Designing an antibody Fv against a RelE/ParE family toxin

The target is a type II toxin-antitoxin system RelE/ParE family toxin from Chloroflexota: MYPIVFHRRPNGAIPYEEYVRSVYHAGQKTEAARIRAFVERLGQEGSQRLVARRWAEKMNDVWQLRPGQHRIFYFWHPEDERYVILNGYRKRSRRTPRTELARAESLRAEHLGG

The starting Fv, numbered sequentially along its heavy (H:) and light (L:) chains, with target residues left unprefixed, is: VH: QVQLVQSGAEVKKPGESVKVSCKASGYTFTSYSIHWVRQAPGQGLEWMGWISPKRGRTQYNEKFKGRVTITADKSTSTAYMELSSLRSEDTAVYYCARRKNYLDYWGQGTTVTVSS VL: DIQMTQSPSSLSASVGDRVTITCKASQNVYIVLAWYQQKPGKAPKLLISSASTLQSGVPSRFSGSGSGTDFTLTISSLQPEDFATYFCQQRYNYPYTFGQGTKVEIK

Predicted complex (target, then binder):
């Protein structure tokens, strides 16, 4: 079991929850449930096992979970010994968009700074 | 009050090892990592590594990998840094520091002198 | 490794002067940067976290600014107790590197 925390921005927003809520309100309730199940599985099994199953992938300074057509960025905080969930987006192509990766990396830096 | 108290000064010869202690008080020892930073005479600060006392996980600066070992004893709230195969360039003041987000509390430093 | 380069290496200043110290990172560290003050014979003291956040008990004459690769520590009106060496440190990626230091001396 690995602890999971969700990054909270200085303004109080939690980008992961905003994303999952948007998926739910778009009528994709089964997909929203799958996203949450993948995050739970990350906490149960750890990143290495999910990467081996191709449920997750390392991308520069962050990792992404691959629940269906959704991508959820996270990283392991080694000093605090927990996974930090950053944000999510809907896959539209095989490649991760540069803008989405940059946003996740910025959220990681925000978390580390504060 | 958070306090980090280090062991006393050491004089060593090249090839020997040194083990510096850092006793923490005034906070929950297992909740924060302990970092080790050294400073050679007249020089800047050099990060050596950290330990998370809860599970004993460590991360080392690769410059020191193979020579440095960082440990912690939860029962005494004490962290240790051992540096082996000492050289004259290892002469420095060695600091322990607690990390909340940044290094917010520091020990008083331990002078290690390596001379032939 | 992310290299942190401070300028100047040393400076001489009078009480009351405005002092500016810069720190440049070789890679983007966003705002994950701290400033430390060290007086002779003493351990470093955390002054500023996250590039611009003043630590509790640090006088308001100290300020930090910058993001990405370029950072500045400013002392608006230098006091006798501010003669010290100042270090920046990035904590964005391993190893957590410090700048070489800037020694602020009395003129």

All structures and binding effects here come from computed models of the complex, not from measurement.

1. The first step makes the replacements H:S33N and L:V32Y. H:S33 in CDR-H1 hydrogen-bonds to E79 in a target loop, while L:V32 in CDR-L1 rests against the helical A109 and L112. Predicted affinity is much lower, so the starting design remains the parent, the design on which the next step builds. The variant cannot be placed reliably on the target; either larger side chain may crowd its site.

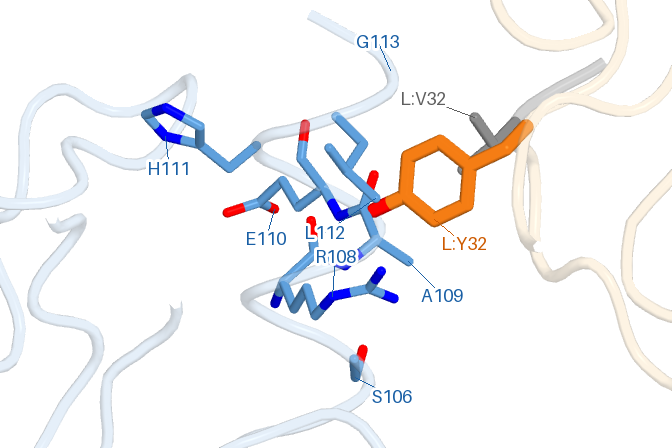
L:V32Y near A109 and L112, overlaid on the parent's pose, with the old side chain gray, the new one orange and target residues blue. These views use one predicted model apiece and draw its polar contacts as dashes; the discussion ignores those that don't recur across predictions.

2. Next come H:Y102F and L:Y92H. H:Y102 in CDR-H3 lies against G113. L:Y92 in CDR-L3 contacts D61, R108 and A109, hydrogen-bonding to D61 through its hydroxyl and to R108 through its backbone. The pair lowers predicted affinity sharply. No trustworthy pose emerges, though histidine may cover this patch less well than tyrosine.

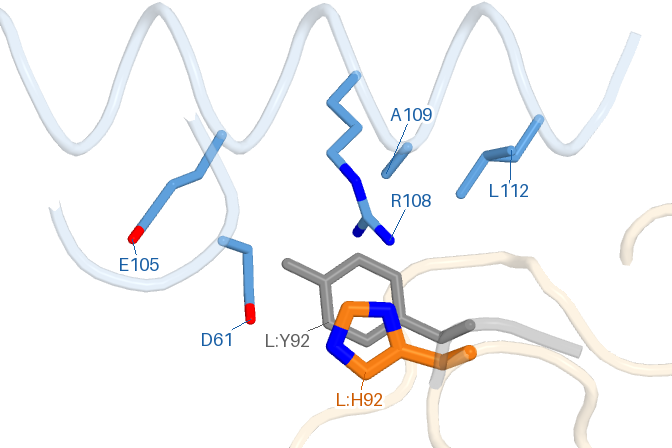
L:Y92H overlaid on the parent's pose, beside D61, R108 and A109.

3. H:S33F replaces the serine bonded to E79, and L:N93R replaces a CDR-L3 asparagine that hydrogen-bonds to D61 and R108. Predicted affinity is far lower. The binding mode is uncertain, but a bulky ring with no hydrogen-bond donor is plausibly a poor neighbor for the E79 carboxylate.

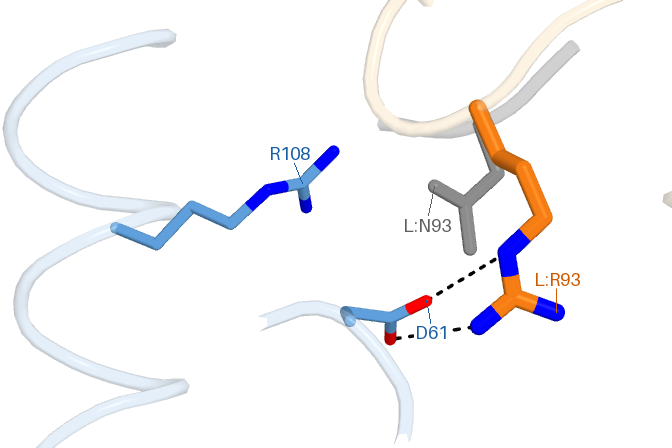
L:N93R with target residues D61 and R108.

4. This step combines H:S52L with L:Y92F. H:S52 in CDR-H2 hydrogen-bonds to E81 and the E79 backbone, and the L:Y92 hydroxyl bonds to D61. Predicted affinity is essentially unchanged, and the parent stays. Leucine lies against E79 and E81, while phenylalanine keeps A109 and the backbone bond to R108 but loses D61. H:R55 and H:R57 stop packing against E81, and H:R57 gains a bond to the P78 backbone. Gains and losses may cancel.

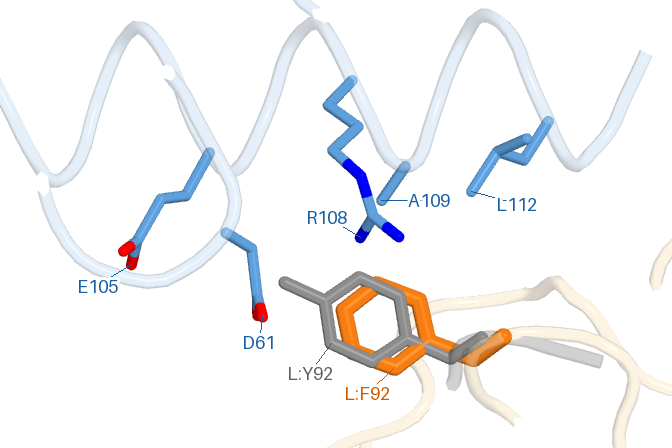
L:Y92F among D61, R108 and A109.

5. H:R99L in CDR-H3 and L:R91L in CDR-L3 exchange arginines for leucines. Both arginines form salt bridges with E79, and H:R99 also pairs with D80. The result is a much lower predicted affinity. The model finds no dependable placement, probably because the acidic loop would be buried without these countercharges.

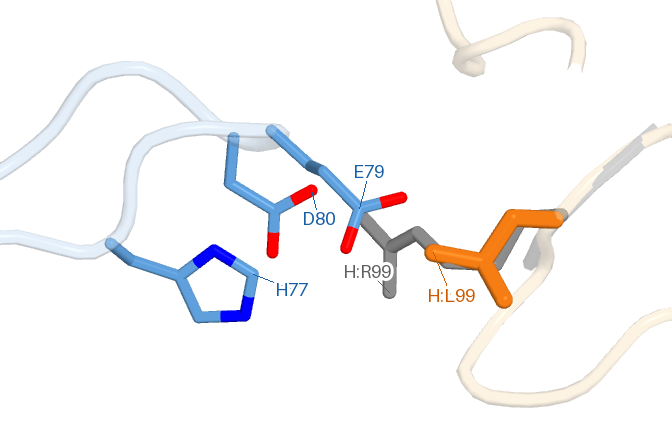
H:R99L overlaid on the parent's pose, near H77, E79 and D80.

6. H:S52V changes the serine bonded to E79 and E81, and L:N93R the asparagine bonded to D61 and R108. Predicted affinity is higher, and this variant becomes the parent. Valine sits against E79, and arginine forms a salt bridge with D61. Compact packing and charge pairing could each contribute. Since L:N93R is accommodated here, H:S33F is the likelier cause of the drop in step 3.

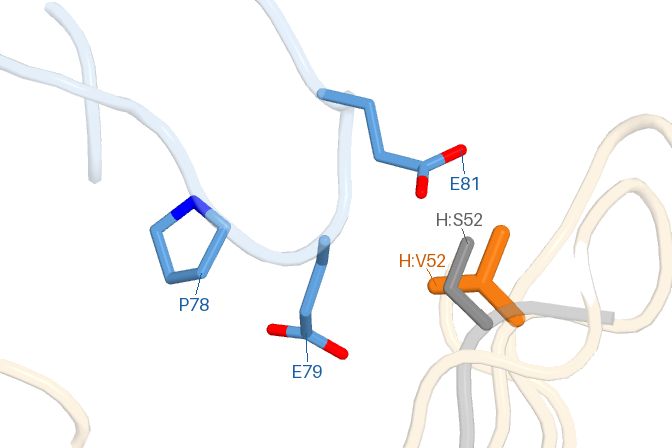
H:S52V beside P78, E79 and E81.

7. The replacements are L:V29I in CDR-L1 and L:Y96L in CDR-L3. L:V29 has no persistent target contact, and L:Y96, initially hydrogen-bonded to E79, only grazes it in this parent. Predicted affinity rises, and both are carried into the new parent. Neither new side chain steadily touches the target. Elsewhere, H:N101 meets G113, L:R93 hydrogen-bonds to N60 and L:Y94 to E79, while L:V32 loses L112. The benefit therefore seems indirect, perhaps a resettling of the binding loops.

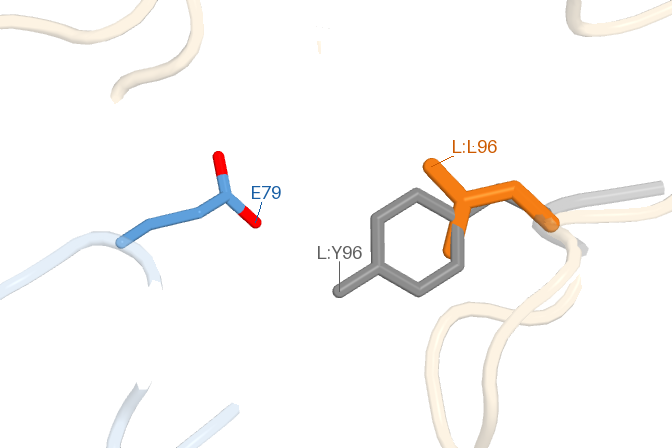
L:Y96L with target residue E79.

8. H:R55N is paired with L:R93N. H:R55 in CDR-H2 lies along E81 and forms a salt bridge with it, while L:R93 engages N60 and D61. Predicted affinity falls far below the parent's. H:N55 hydrogen-bonds to E81, L:N93 to D61 and R108, and H:R57 to the P78 backbone. These bonds apparently do not make up for the lost charge pairs.

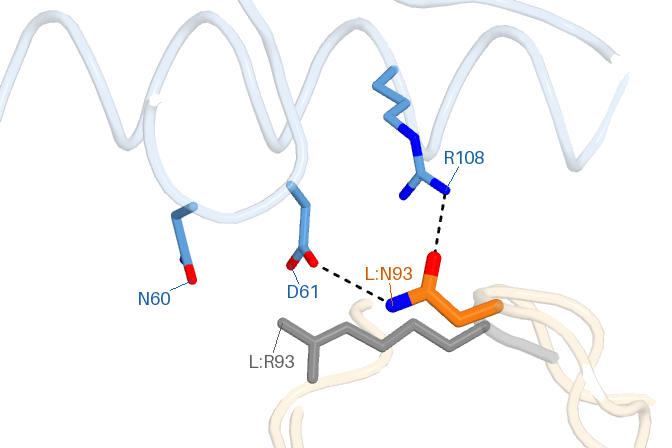
L:R93N beside N60, D61 and R108.

9. H:R55Y alters the same partner of E81, and L:R91N alters an arginine that pairs with E79 and now also hydrogen-bonds to the L112 backbone. Together they give a much lower predicted affinity. The modelled complex is too uncertain to read, but less positive charge facing the acidic loop is a reasonable explanation.

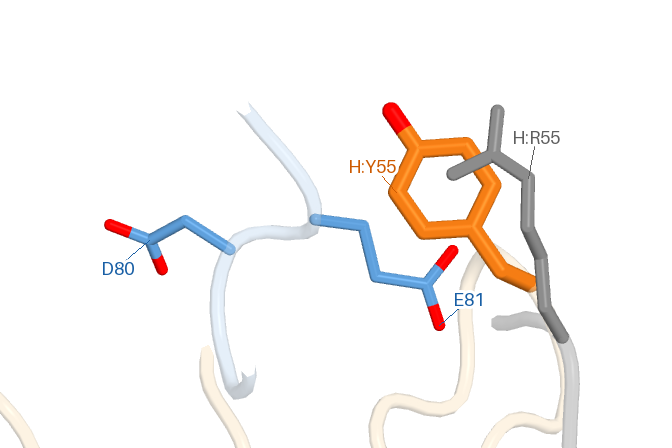
H:R55Y near D80 and E81.

10. This step introduces H:S33R and H:V52A. H:S33 touches and hydrogen-bonds to E79, and H:V52 now contacts both E79 and E81. Predicted affinity drops steeply, and no pose is well supported. Arginine may be too large for the serine's site despite its complementary charge, and alanine offers less packing surface than valine.

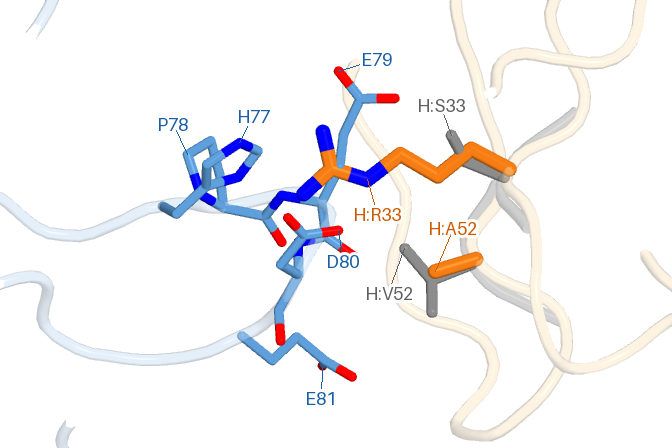
H:S33R and H:V52A overlaid on the parent's pose, along H77 to E81.

11. L:Y92K and L:Y94W both lie in CDR-L3. L:Y92 engages D61, R108 and A109, while L:Y94 covers P78 and E79 and hydrogen-bonds to the latter. The variant has far lower predicted affinity. Lysine only brushes D61, R108 and L112, and tryptophan touches E79 without the hydrogen bond or the P78 contact. Losing the ring at L:92, the hydroxyl at L:94, or both, is the likely cost.

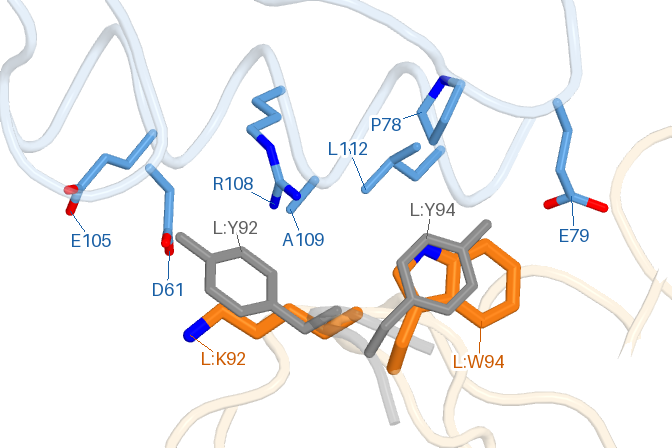
L:Y92K and L:Y94W with D61, P78, E79, R108 and A109.

12. H:D104V in CDR-H3 accompanies the reversion L:L96Y. Neither parent residue keeps contact with the target. Predicted affinity is much lower. Valine makes no lasting contact, and tyrosine skims E79. L:V32 regains L112 and L:S50 in CDR-L2 packs against G113, but H:N101 loses G113, L:R93 loses N60, and H:R55 no longer packs against E81. This partly undoes the shifts of step 7, hinting at a role for L:96, though removing the aspartate could also disturb CDR-H3.

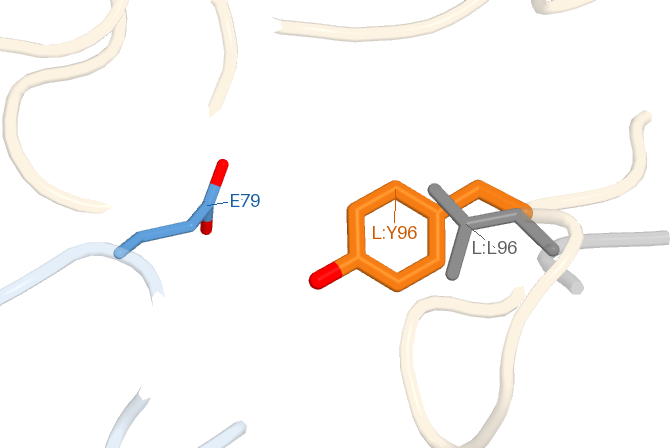
L:L96Y with target residue E79.

13. H:V52S and L:R93N restore the starting residues where valine contacts E79 and E81 and arginine engages N60 and D61. Predicted affinity comes out far lower. Serine scarcely reaches the glutamates, and asparagine returns to hydrogen-bonding with D61 and R108. L:V32 recovers L112, while H:N101 leaves G113. The result supports the pair from step 6 without separating its members.

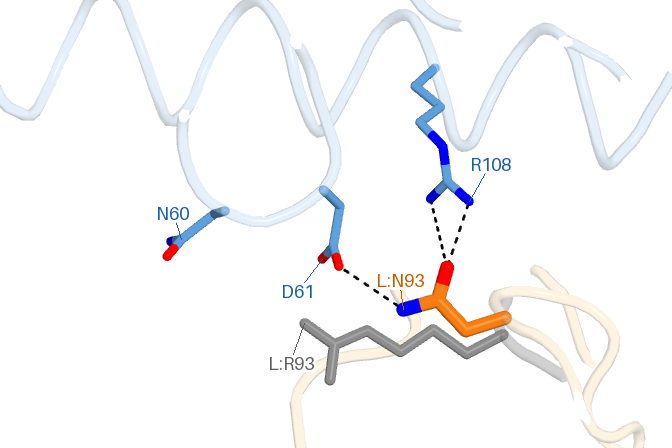
L:R93N among N60, D61 and R108.

14. Within CDR-H2, H:V52K replaces the valine against E79 and E81, and H:R55Y the arginine paired with E81. A large fall in predicted affinity follows. Lysine bonds to the E79 backbone without forming a salt bridge, and tyrosine hardly meets E81. H:N101 trades G113 for the G114 backbone, and the light chain gains packing at L112 and G113. Moving the positive charge seemingly fails to replace the hold on E81.

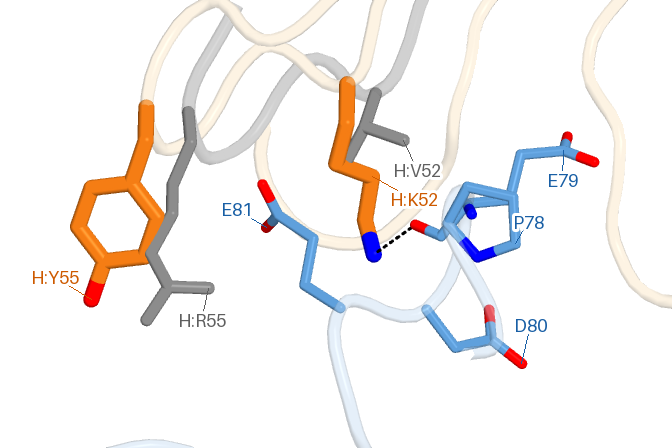
H:V52K and H:R55Y beside P78, E79, D80 and E81.

15. H:S33K and H:H35K put lysines at CDR-H1 positions that both hydrogen-bond to E79. Predicted affinity is much lower, and the Fv adopts a different pose. H:K33 touches E79 but pairs with D80, while H:K35 has no stable contact. The site around E79 probably needs short, well-placed donors more than extra charge.

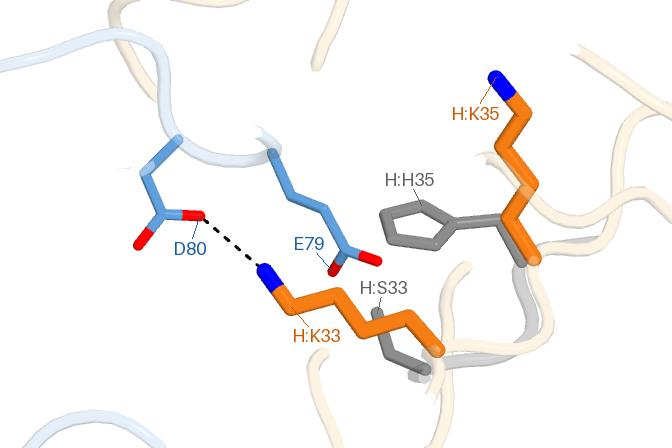
H:S33K and H:H35K near E79 and D80, with the parent overlaid on the variant's pose.

16. H:W50F and H:R57Y change CDR-H2, where tryptophan covers P78 and E79 and arginine contacts E81 through packing and a salt bridge. Predicted affinity stays about level, so the parent is retained. Phenylalanine keeps E79, tyrosine takes up P78, and L:R93 loses its bond to N60. The new ring may compensate for the smaller one, with H:R55 still available to balance E81.

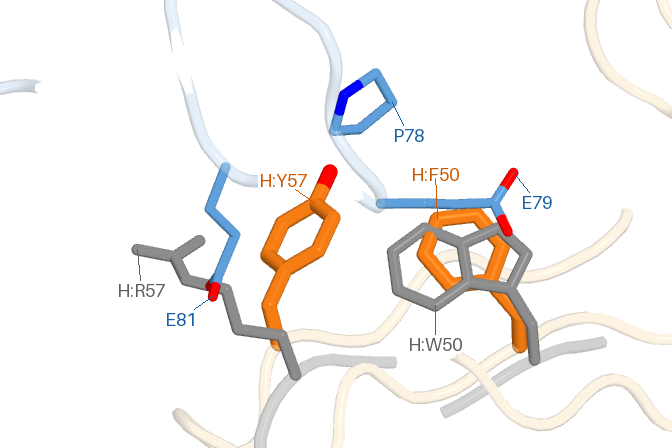
H:W50F and H:R57Y with P78, E79 and E81.

17. H:S33G removes the side chain bonded to E79, and H:V52S puts a hydroxyl where valine meets E79 and E81. This lowers predicted affinity greatly. The complex cannot be modelled with assurance, but losing both a hydrogen bond and nonpolar packing around E79 could account for the result.

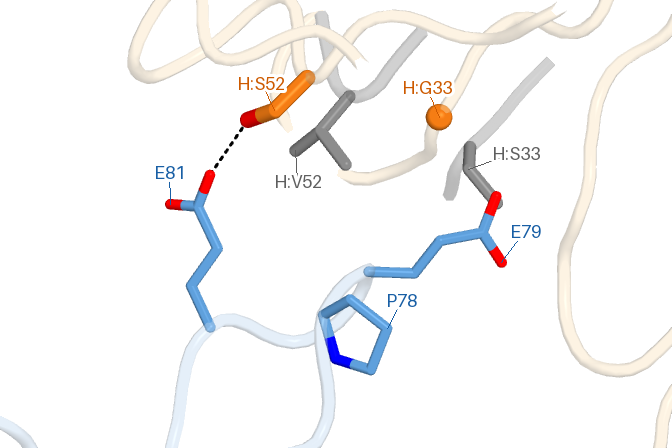
H:S33G and H:V52S near P78, E79 and E81.

18. H:S33R is combined with L:Y30K. H:S33 bonds to E79, while L:Y30 in CDR-L1 lies along the helix at E105, S106 and A109 and hydrogen-bonds to E105. Predicted affinity is far lower, with no credible pose. Crowding at H:33 would fit the other enlargements there, and lysine may also cover the helix less well than a ring.

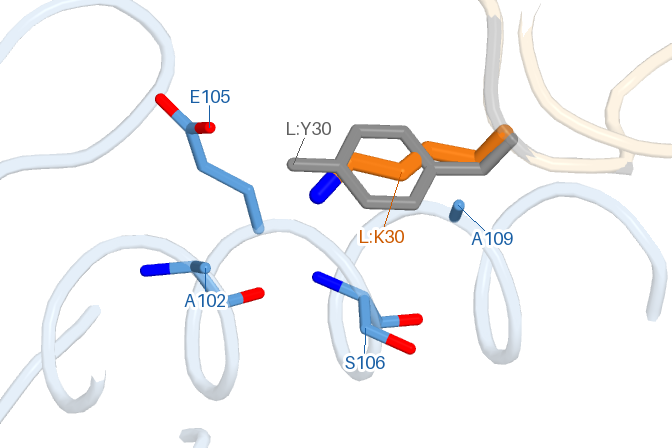
L:Y30K overlaid on the parent's pose, beside E105, S106 and A109.

The best design is the parent from step 7, carrying H:S52V, L:V29I, L:N93R and L:Y96L. Its modelled interface is confident, and its predicted affinity is much higher than that of the starting Fv.

Its sequence is: VH: QVQLVQSGAEVKKPGESVKVSCKASGYTFTSYSIHWVRQAPGQGLEWMGWIVPKRGRTQYNEKFKGRVTITADKSTSTAYMELSSLRSEDTAVYYCARRKNYLDYWGQGTTVTVSS VL: DIQMTQSPSSLSASVGDRVTITCKASQNIYIVLAWYQQKPGKAPKLLISSASTLQSGVPSRFSGSGSGTDFTLTISSLQPEDFATYFCQQRYRYPLTFGQGTKVEIK

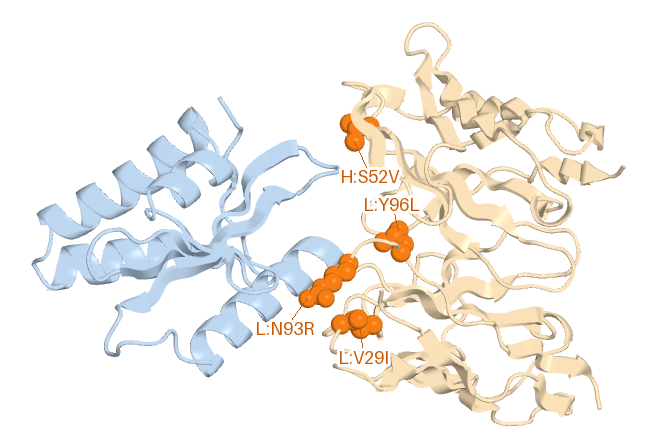
The final complex, with the target pale blue, the binder pale orange and side chains that differ from the start as orange spheres.

The predictions favor a binder that surrounds the acidic loop at E79. H:S33, H:H35 and L:Y94 supply hydrogen bonds, H:R99 and L:R91 supply countercharge, and H:R55 pairs with nearby E81. An aromatic ring at H:50 and a compact hydrophobic residue at H:52 provide packing. H:57 can be arginine or, alongside H:W50F, tyrosine.

On the adjoining surface, the models favor aromatic rings at L:30 and L:92 and a small hydrophobic residue at L:32 against the helix, with arginine at L:93 for N60 and D61. H:N101, H:Y102 and L:S50 meet the helix end at G113, and the L:I29 and L:L96 pair appears to help indirectly.

Because all replacements come in pairs, single-position preferences remain inferences. Within that limit, the predictions argue against enlarging or removing the side chain at H:33, putting histidine or lysine at L:92, and giving up the arginines at H:55, H:99, L:91 or L:93. They favor positive charge where it can reach a carboxylate while leaving the surrounding hydrogen bonds and packing in place.